# Reading a minibinder's interface with an antitoxin domain

A phenylalanine set in a loop, beside a histidine-bearing helix and a run of acidic side chains, marks this site. The target is a gammaproteobacterial Antitoxin Xre/MbcA/ParS-like toxin-binding domain-containing protein, possibly just one domain of it. The structures and binding changes described here are computed predictions rather than experimental observations.

Target sequence: MATLKIGSPPAHGYELPSSWAEAFCTTVDHIARFVDLPSQSLKRKDRIMNVKVQTRLIEVHALLRRVRPWFNSDQAAWAWYIGEPLVAFGRLTPAEIIKIHHEKGIEALNDWITERELGGFQ

Starting minibinder, 90 residues: GESIADKLFDLLVRGQRARRARREGRDMREVERRIRREFAEALEEAKAYAREIGRETAEAKYMMRLIEQFIAENPYAREFREELERFLAQ

Structure prediction before any mutation:
């Protein structure tokens, strides 16, 4: 069993999109869409191991790890990532922020999470 | 290049960081003046670009939401609210 568990090291030593799809009860195409990668880049092992692909998956996993304690399940954290409009960012979802703003979006989301973790009360 | 939406997003984040620093007791007046000046420039660019691409396009609407949020969250940008309302009413 190689199903993704948010916060645990990947079983294979790298991020595997099929493990993500299984964990979130969805498809590899869906995963590709919401991490802003071409679907074909997630279909072959040589493409999956590309540094840009792994970096993006690691970045999203790290973000999910940070918010995971806010939710009762891995699936709820994923649902937040793909679907929760964040008022602080023009009502974009976390996935949309990354798609539009790339590295700046990831940095901004991490800063926003830090503030909520420290403040806890907003 | 950096898009106008990226500039507005960066300003929004810098405003958030400045508010956090102020809550921690830091004097942020000079930083806030710089942010306000840069926001004024980005607002003019955003209005011009929204007219060019169409004010009802998704990109134009997103830029306006970022502007609205920035003004709502940052008292030193309050002066721009009337300007934004006039633009949106067109």
């Amino acid at each position: 069993m190689a199903t993704l568990k948010i916060g645990s090291p990947p079983a294979h030593g790298y991020e595997l999109p099929s493990s993500w799809a299984e964990a979130f009860c969805t498809t590899v195409d869906h995963i590709a869409r919401f991490v802003d990668l071409p679907s074909q880049s997630l279909k072959r092992k040589d493409r999956i191991m590309n540094v840009k692909v792994q970096t993006r998956l690691i970045e999203v996993h790290a973000l999910l790890r940070r918010v995971r304690p806010w939710f009762n399940s891995d699936q709820a954290a994923w649902a937040w990532y793909i679907g929760e409009p964040l008022v602080a960012f023009g009502r974009l979802t976390p996935a949309e922020i990354i798609k539009i703003h790339h590295e700046k979006g990831i940095e901004a989301l991490n800063d926003w999470i830090t503030e909520r973790e420290l403040g806890g009360f907003q | 290049g950096e898009s106008i939406a990226d500039k507005l997003f960066d300003l929004l984040v810098r405003g958030q960081r400045a508010r956090r620093a102020r809550r921690e007791g830091r004097d942020m007046r000079e930083v806030e003046r710089r942010i306000r000046r840069e926001f004024a420039e980005a607002l003019e660019e955003a209005k011009a670009y929204a007219r060019e691409i169409g004010r009802e396009t998704a990109e134009a609407k997103y830029m306006m939401r970022l502007i609205e949020q920035f003004i709502a969250e940052n008292p030193y940008a309050r002066e721009f609210r009337e300007e934004l309302e006039r633009f949106l009413a067109q």

The binder presents helices 1 and 3 to the target's loop, V87 to L92, and the helical stretch from I97 to E115. In each variant, the substitution is made in the binder and compared with the running best, initially the starting design.

## 1. F9Y

The binder's F9, on helix 1, rests against the target's F89, I97, H101, G105 and A108. With tyrosine there, predicted affinity is much lower, and the binder cannot be placed reliably. This largely nonpolar pocket probably fits the phenyl ring too closely to accommodate a hydroxyl.

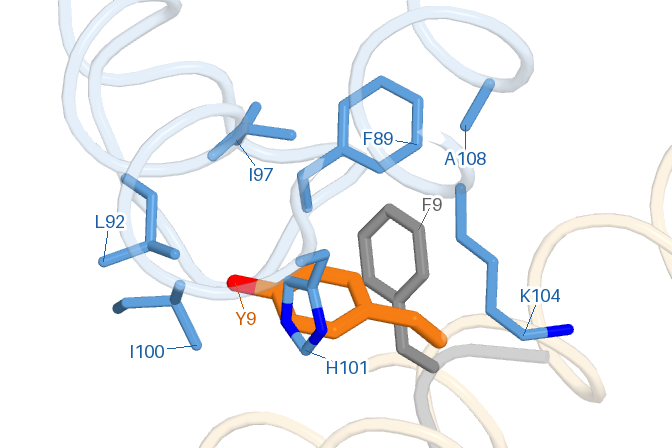
F9Y overlaid on the earlier pose near target F89, I97, H101 and A108, with the old side chain gray, the new one orange and target residues blue. Dashes in these pictures mark polar contacts in a single prediction; the text follows the consensus of the predictions, so the two can differ.

## 2. R17L

R17, on binder helix 1, forms salt bridges with the target's E107 and D111. Leucine leaves predicted affinity far lower and the binding mode uncertain. A short, uncharged side chain cannot pair with these carboxylates, which likely explains the loss.

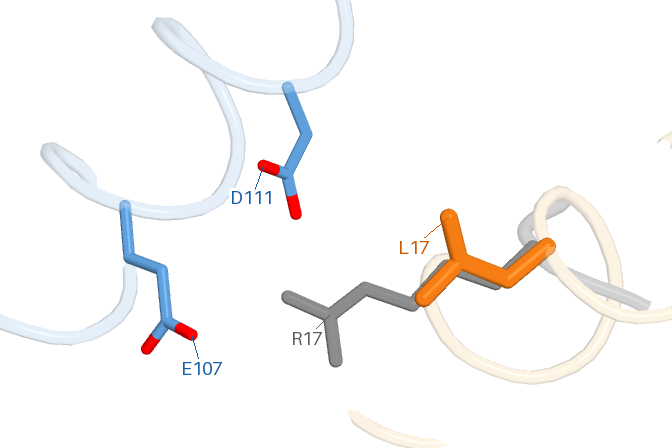
R17L overlaid on the earlier pose, with target E107 and D111.

## 3. Y62W

From helix 3, the binder's Y62 lies against target L92 and hydrogen-bonds to H101. Predicted affinity is about the same with tryptophan, but the binder adopts another pose, with W62 against the target's P9, P10, G13, Y14, E15 and I58. The tie therefore does not show that tryptophan fits the original site. Y62 stays.

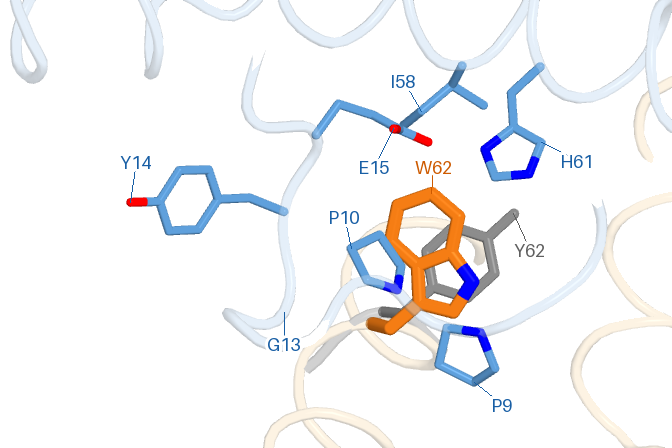
Y62W with the old binder overlaid on the new pose, near target P9, P10, Y14 and I58.

## 4. R65K

The binder's R65, also on helix 3, hydrogen-bonds to the backbone of target G90. Lysine keeps the charge, yet predicted affinity is much lower and no dependable pose emerges. Arginine's reach and flat, hydrogen-donating guanidinium group may matter more here than charge alone.

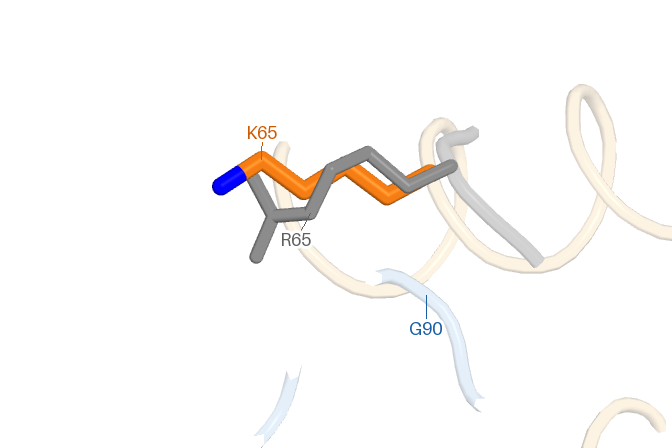
R65K beside target G90.

## 5. F9I

This substitution puts isoleucine in place of the binder ring that sits between target F89 and the helix carrying H101. Predicted affinity is far lower, with the docking unresolved. Isoleucine is nonpolar but smaller and branched near the backbone, so the pocket seems to select for shape too.

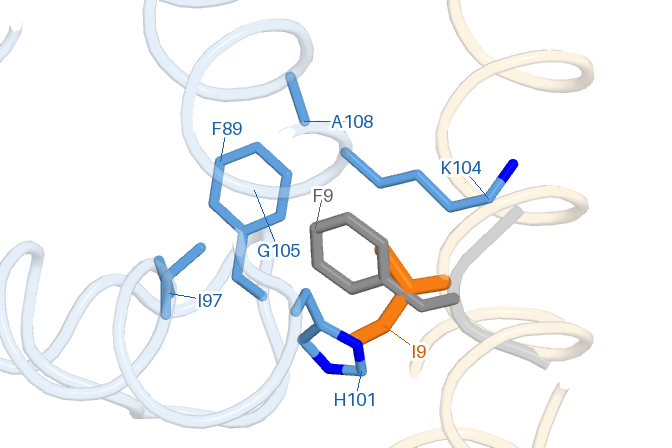
F9I overlaid on the earlier pose, among target F89, I97, H101 and A108.

## 6. Q69M

Q69, on binder helix 3, only grazes the target's V87 and A88. Methionine gives a much lower predicted affinity and no trustworthy placement. Such light contacts do not explain the drop, though a polar amide may suit the loop's backbone better.

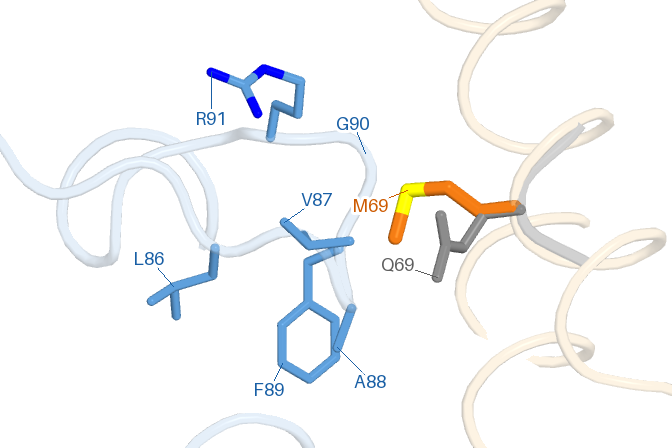
Q69M overlaid on the earlier pose, along target L86 to R91.

## 7. L66V

The binder's L66, on helix 3, brushes target F89 and G90. With valine, predicted affinity is essentially unchanged. The shorter side chain makes no consistent contact with the target, suggesting that leucine's touch contributes little. The running best keeps L66.

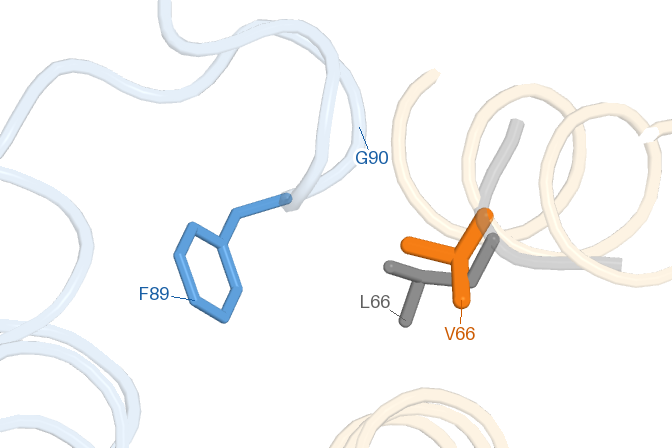
L66V near target F89 and G90.

## 8. F9L

Leucine now replaces the binder's F9 in the pocket lined by target F89, I97, H101, G105 and A108. Predicted affinity is lower, though less severely than with tyrosine or isoleucine, and the pose is doubtful. Leucine may mimic the ring better than isoleucine does while still falling short of its broad, flat surface.

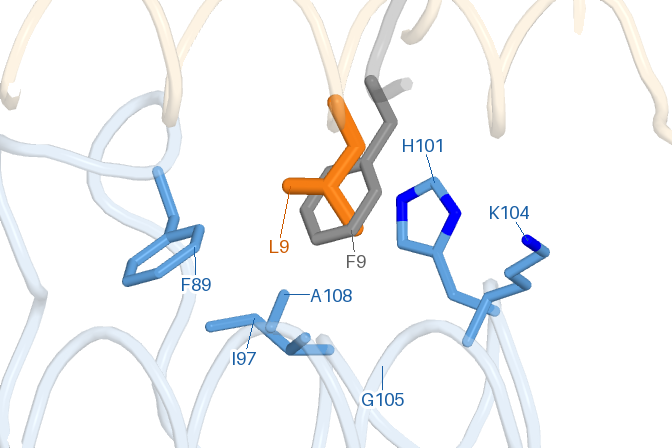
F9L among target F89, I97, H101 and A108.

## 9. R23N

R23, farther along binder helix 1, makes a salt bridge with the target's E115. The asparagine variant has lower predicted affinity and no well-defined pose. Being short and neutral, asparagine presumably cannot replace the ion pair, even with the binder's R20 still available to E115.

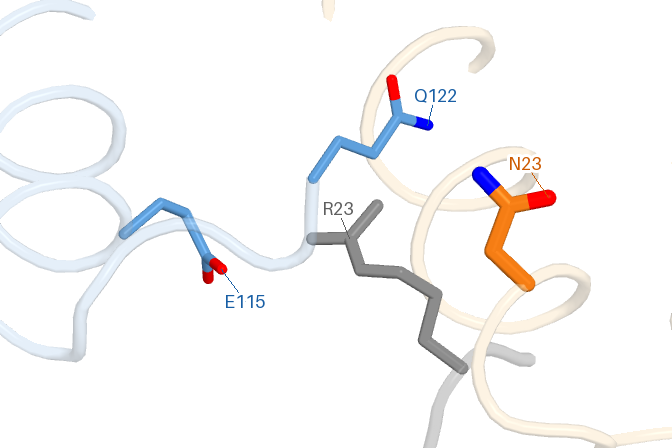
R23N with target E115 and Q122.

## 10. Q69F

Phenylalanine takes the place of the binder glutamine that skims target V87 and A88. Predicted affinity is far lower, and the arrangement of the complex is uncertain. Both methionine and phenylalanine remove the amide and add nonpolar bulk, and either change could be unwelcome beside this loop.

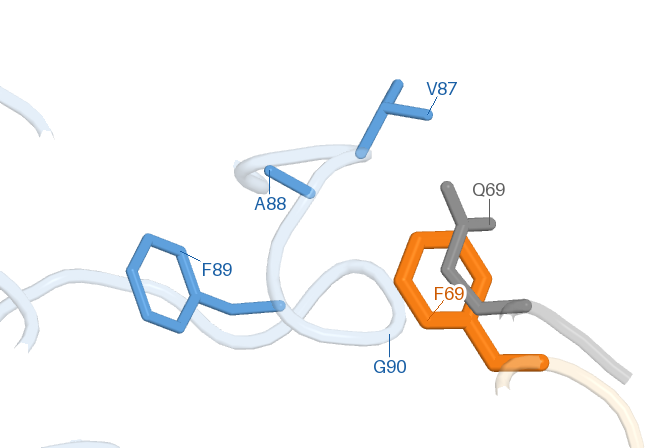
Q69F beside target V87, A88, F89 and G90.

## 11. Q16D

The binder's Q16, on helix 1, hydrogen-bonds to the backbone of target A88. With aspartate, predicted affinity is lower and the binder finds no convincing position. Aspartate is shorter and cannot donate a hydrogen bond to a backbone carbonyl; its charge may also sit poorly near the target's E115.

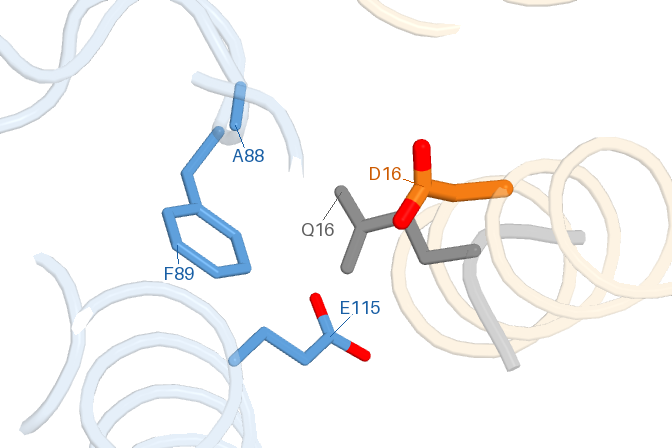
Q16D with target A88, F89 and E115.

## 12. E73Q

E73, on binder helix 3, has no lasting contact with the target. Glutamine leaves predicted affinity about level. Q73 hydrogen-bonds to the backbone of target A88, while the binder's L12 settles against F89 and its Q69 against A88. These extra contacts bring no clear predicted gain, and the starting design remains the running best.

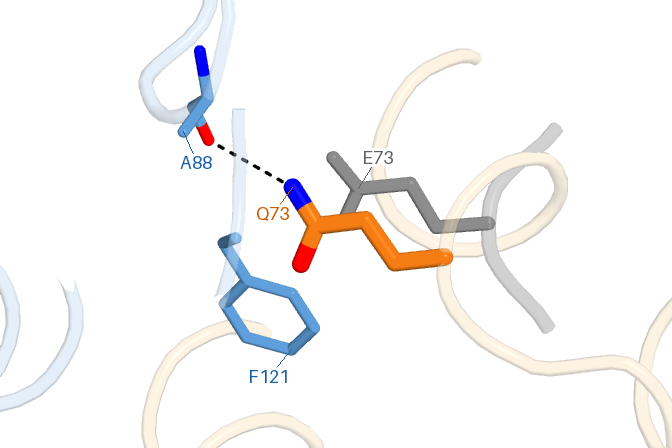
E73Q near target A88 and F121.

## 13. R17Y

Tyrosine replaces the binder arginine that pairs with target E107 and D111. Predicted affinity is much lower, and the pose cannot be trusted. Tyrosine can donate a hydrogen bond but, like leucine, is uncharged, which points to positive charge as the requirement.

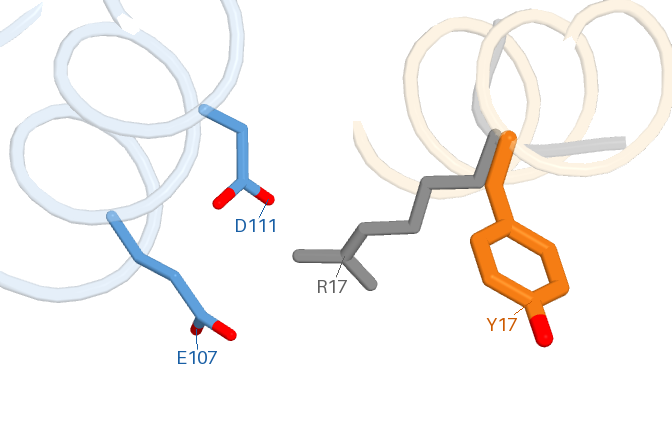
R17Y overlaid on the earlier pose, with target E107 and D111.

## 14. A5P

The binder's A5, near the start of helix 1, makes only glancing contact with target H101. With proline, predicted affinity is much higher, and this variant becomes the running best.

P5 touches H101 just as lightly, but the binder's E2 and D6 now rest against the target's K104. Proline is often comfortable in a helix's first turn, where its missing backbone hydrogen costs little. It may stiffen this end and position the neighboring acidic residues, so the benefit looks indirect.

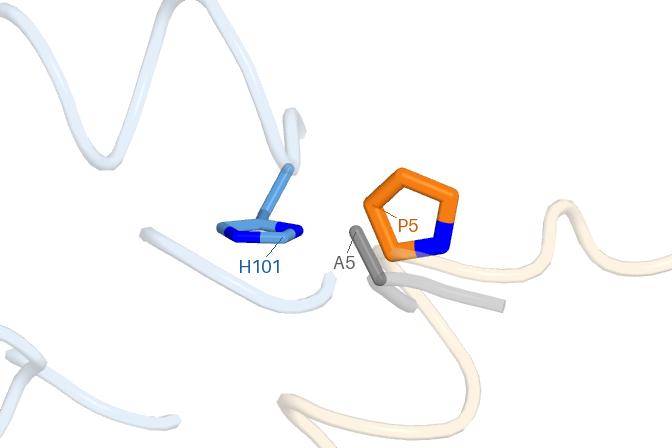
A5P beside target H101.

## 15. L12Q

In the running best, which carries A5P, L12 on binder helix 1 lightly touches target A88 and F89. Predicted affinity is lower with glutamine. Q12 gains a hydrogen bond to the A88 backbone, but binder E2 and D6 lose their packing with target K104, and R20 its packing with E115. The new bond may shift helix 1 at a cost to contacts on either side. L12 is retained.

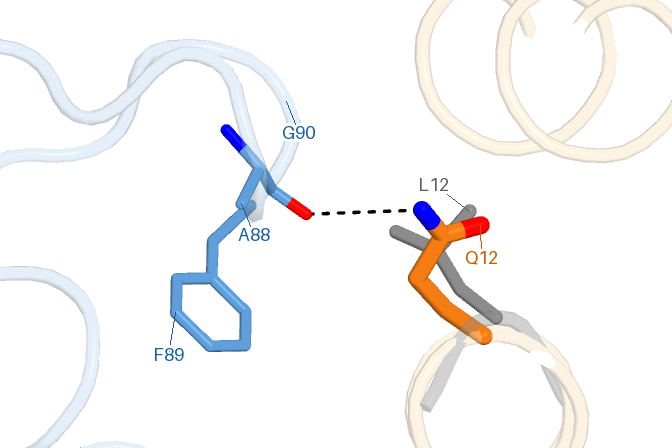
L12Q near target A88, F89 and G90.

## 16. Q16R

Arginine replaces the binder glutamine that hydrogen-bonds to the backbone of target A88, with A5P still present. Predicted affinity is higher, and the running best becomes A5P/Q16R.

R16 preserves the hydrogen bond and also lies against A88. On binder helix 3, Y62 gains packing with target G90, and R65 with G90 and R91. In exchange, binder E2 and D6 stop packing against K104, and Q69 loses a hydrogen bond to the backbone of target V87. Taken with the aspartate result, this suggests that position 16 suits a long hydrogen-bond donor, perhaps helped by positive charge.

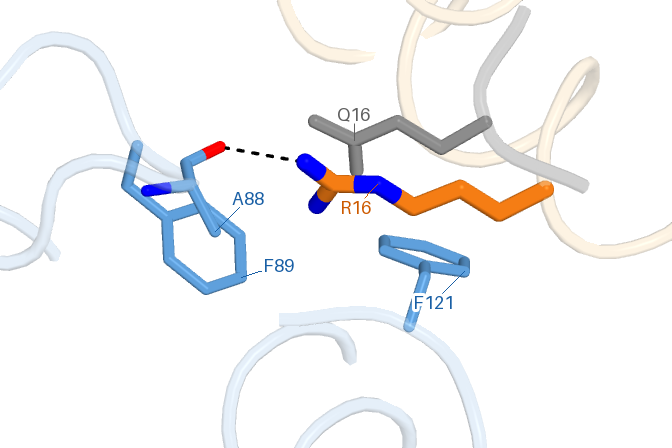
Q16R with target A88, F89 and F121.

## 17. R17L

In the A5P/Q16R background, the binder's R17 lies against target E107 and forms salt bridges with E107 and D111. Predicted affinity is again far lower with leucine. L17 merely grazes D111, and the distant salt bridge between binder E2 and target K104 also disappears. The neighboring R16, occupied with the loop, apparently cannot stand in for R17.

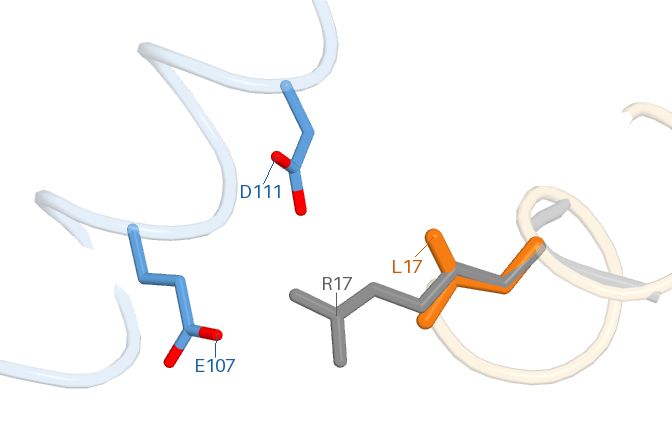
R17L beside target E107 and D111.

## What this target wants from a binder

The best design overall is A5P/Q16R, with a confidently modelled interface and much higher predicted affinity than the start.

Final sequence: GESIPDKLFDLLVRGRRARRARREGRDMREVERRIRREFAEALEEAKAYAREIGRETAEAKYMMRLIEQFIAENPYAREFREELERFLAQ

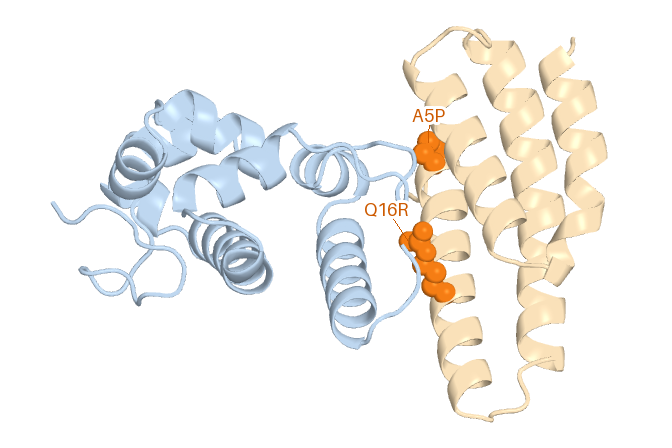
The final complex, with the target pale blue, the binder pale orange and the side chains changed by A5P/Q16R as orange spheres.

The predictions favor phenylalanine at binder position 9, filling the pocket between the target's F89 and its H101 helix. They also favor arginines along helix 1: R17 for target E107 and D111, and R23 for E115, which R20 also engages. At the start of that helix, proline is preferred at position 5, while E2 pairs with target K104 and D6 hydrogen-bonds to H101.

Along the target's loop, the predictions favor long hydrogen-bond donors, with R16 at the A88 backbone and R65 at that of G90, even though R65 lies near the like-charged target R91. Binder Y62 links the loop to H101, with L12 and Q69 flanking A88.

The substitutions to avoid, on these predictions, are tyrosine or aliphatic residues at 9, neutral residues at 17 or 23, aspartate at 16, glutamine at 12, lysine at 65 and bulky nonpolar residues at 69. Tryptophan at 62 moves the modelled binder elsewhere, and an extra hydrogen bond to the loop does not by itself raise predicted affinity.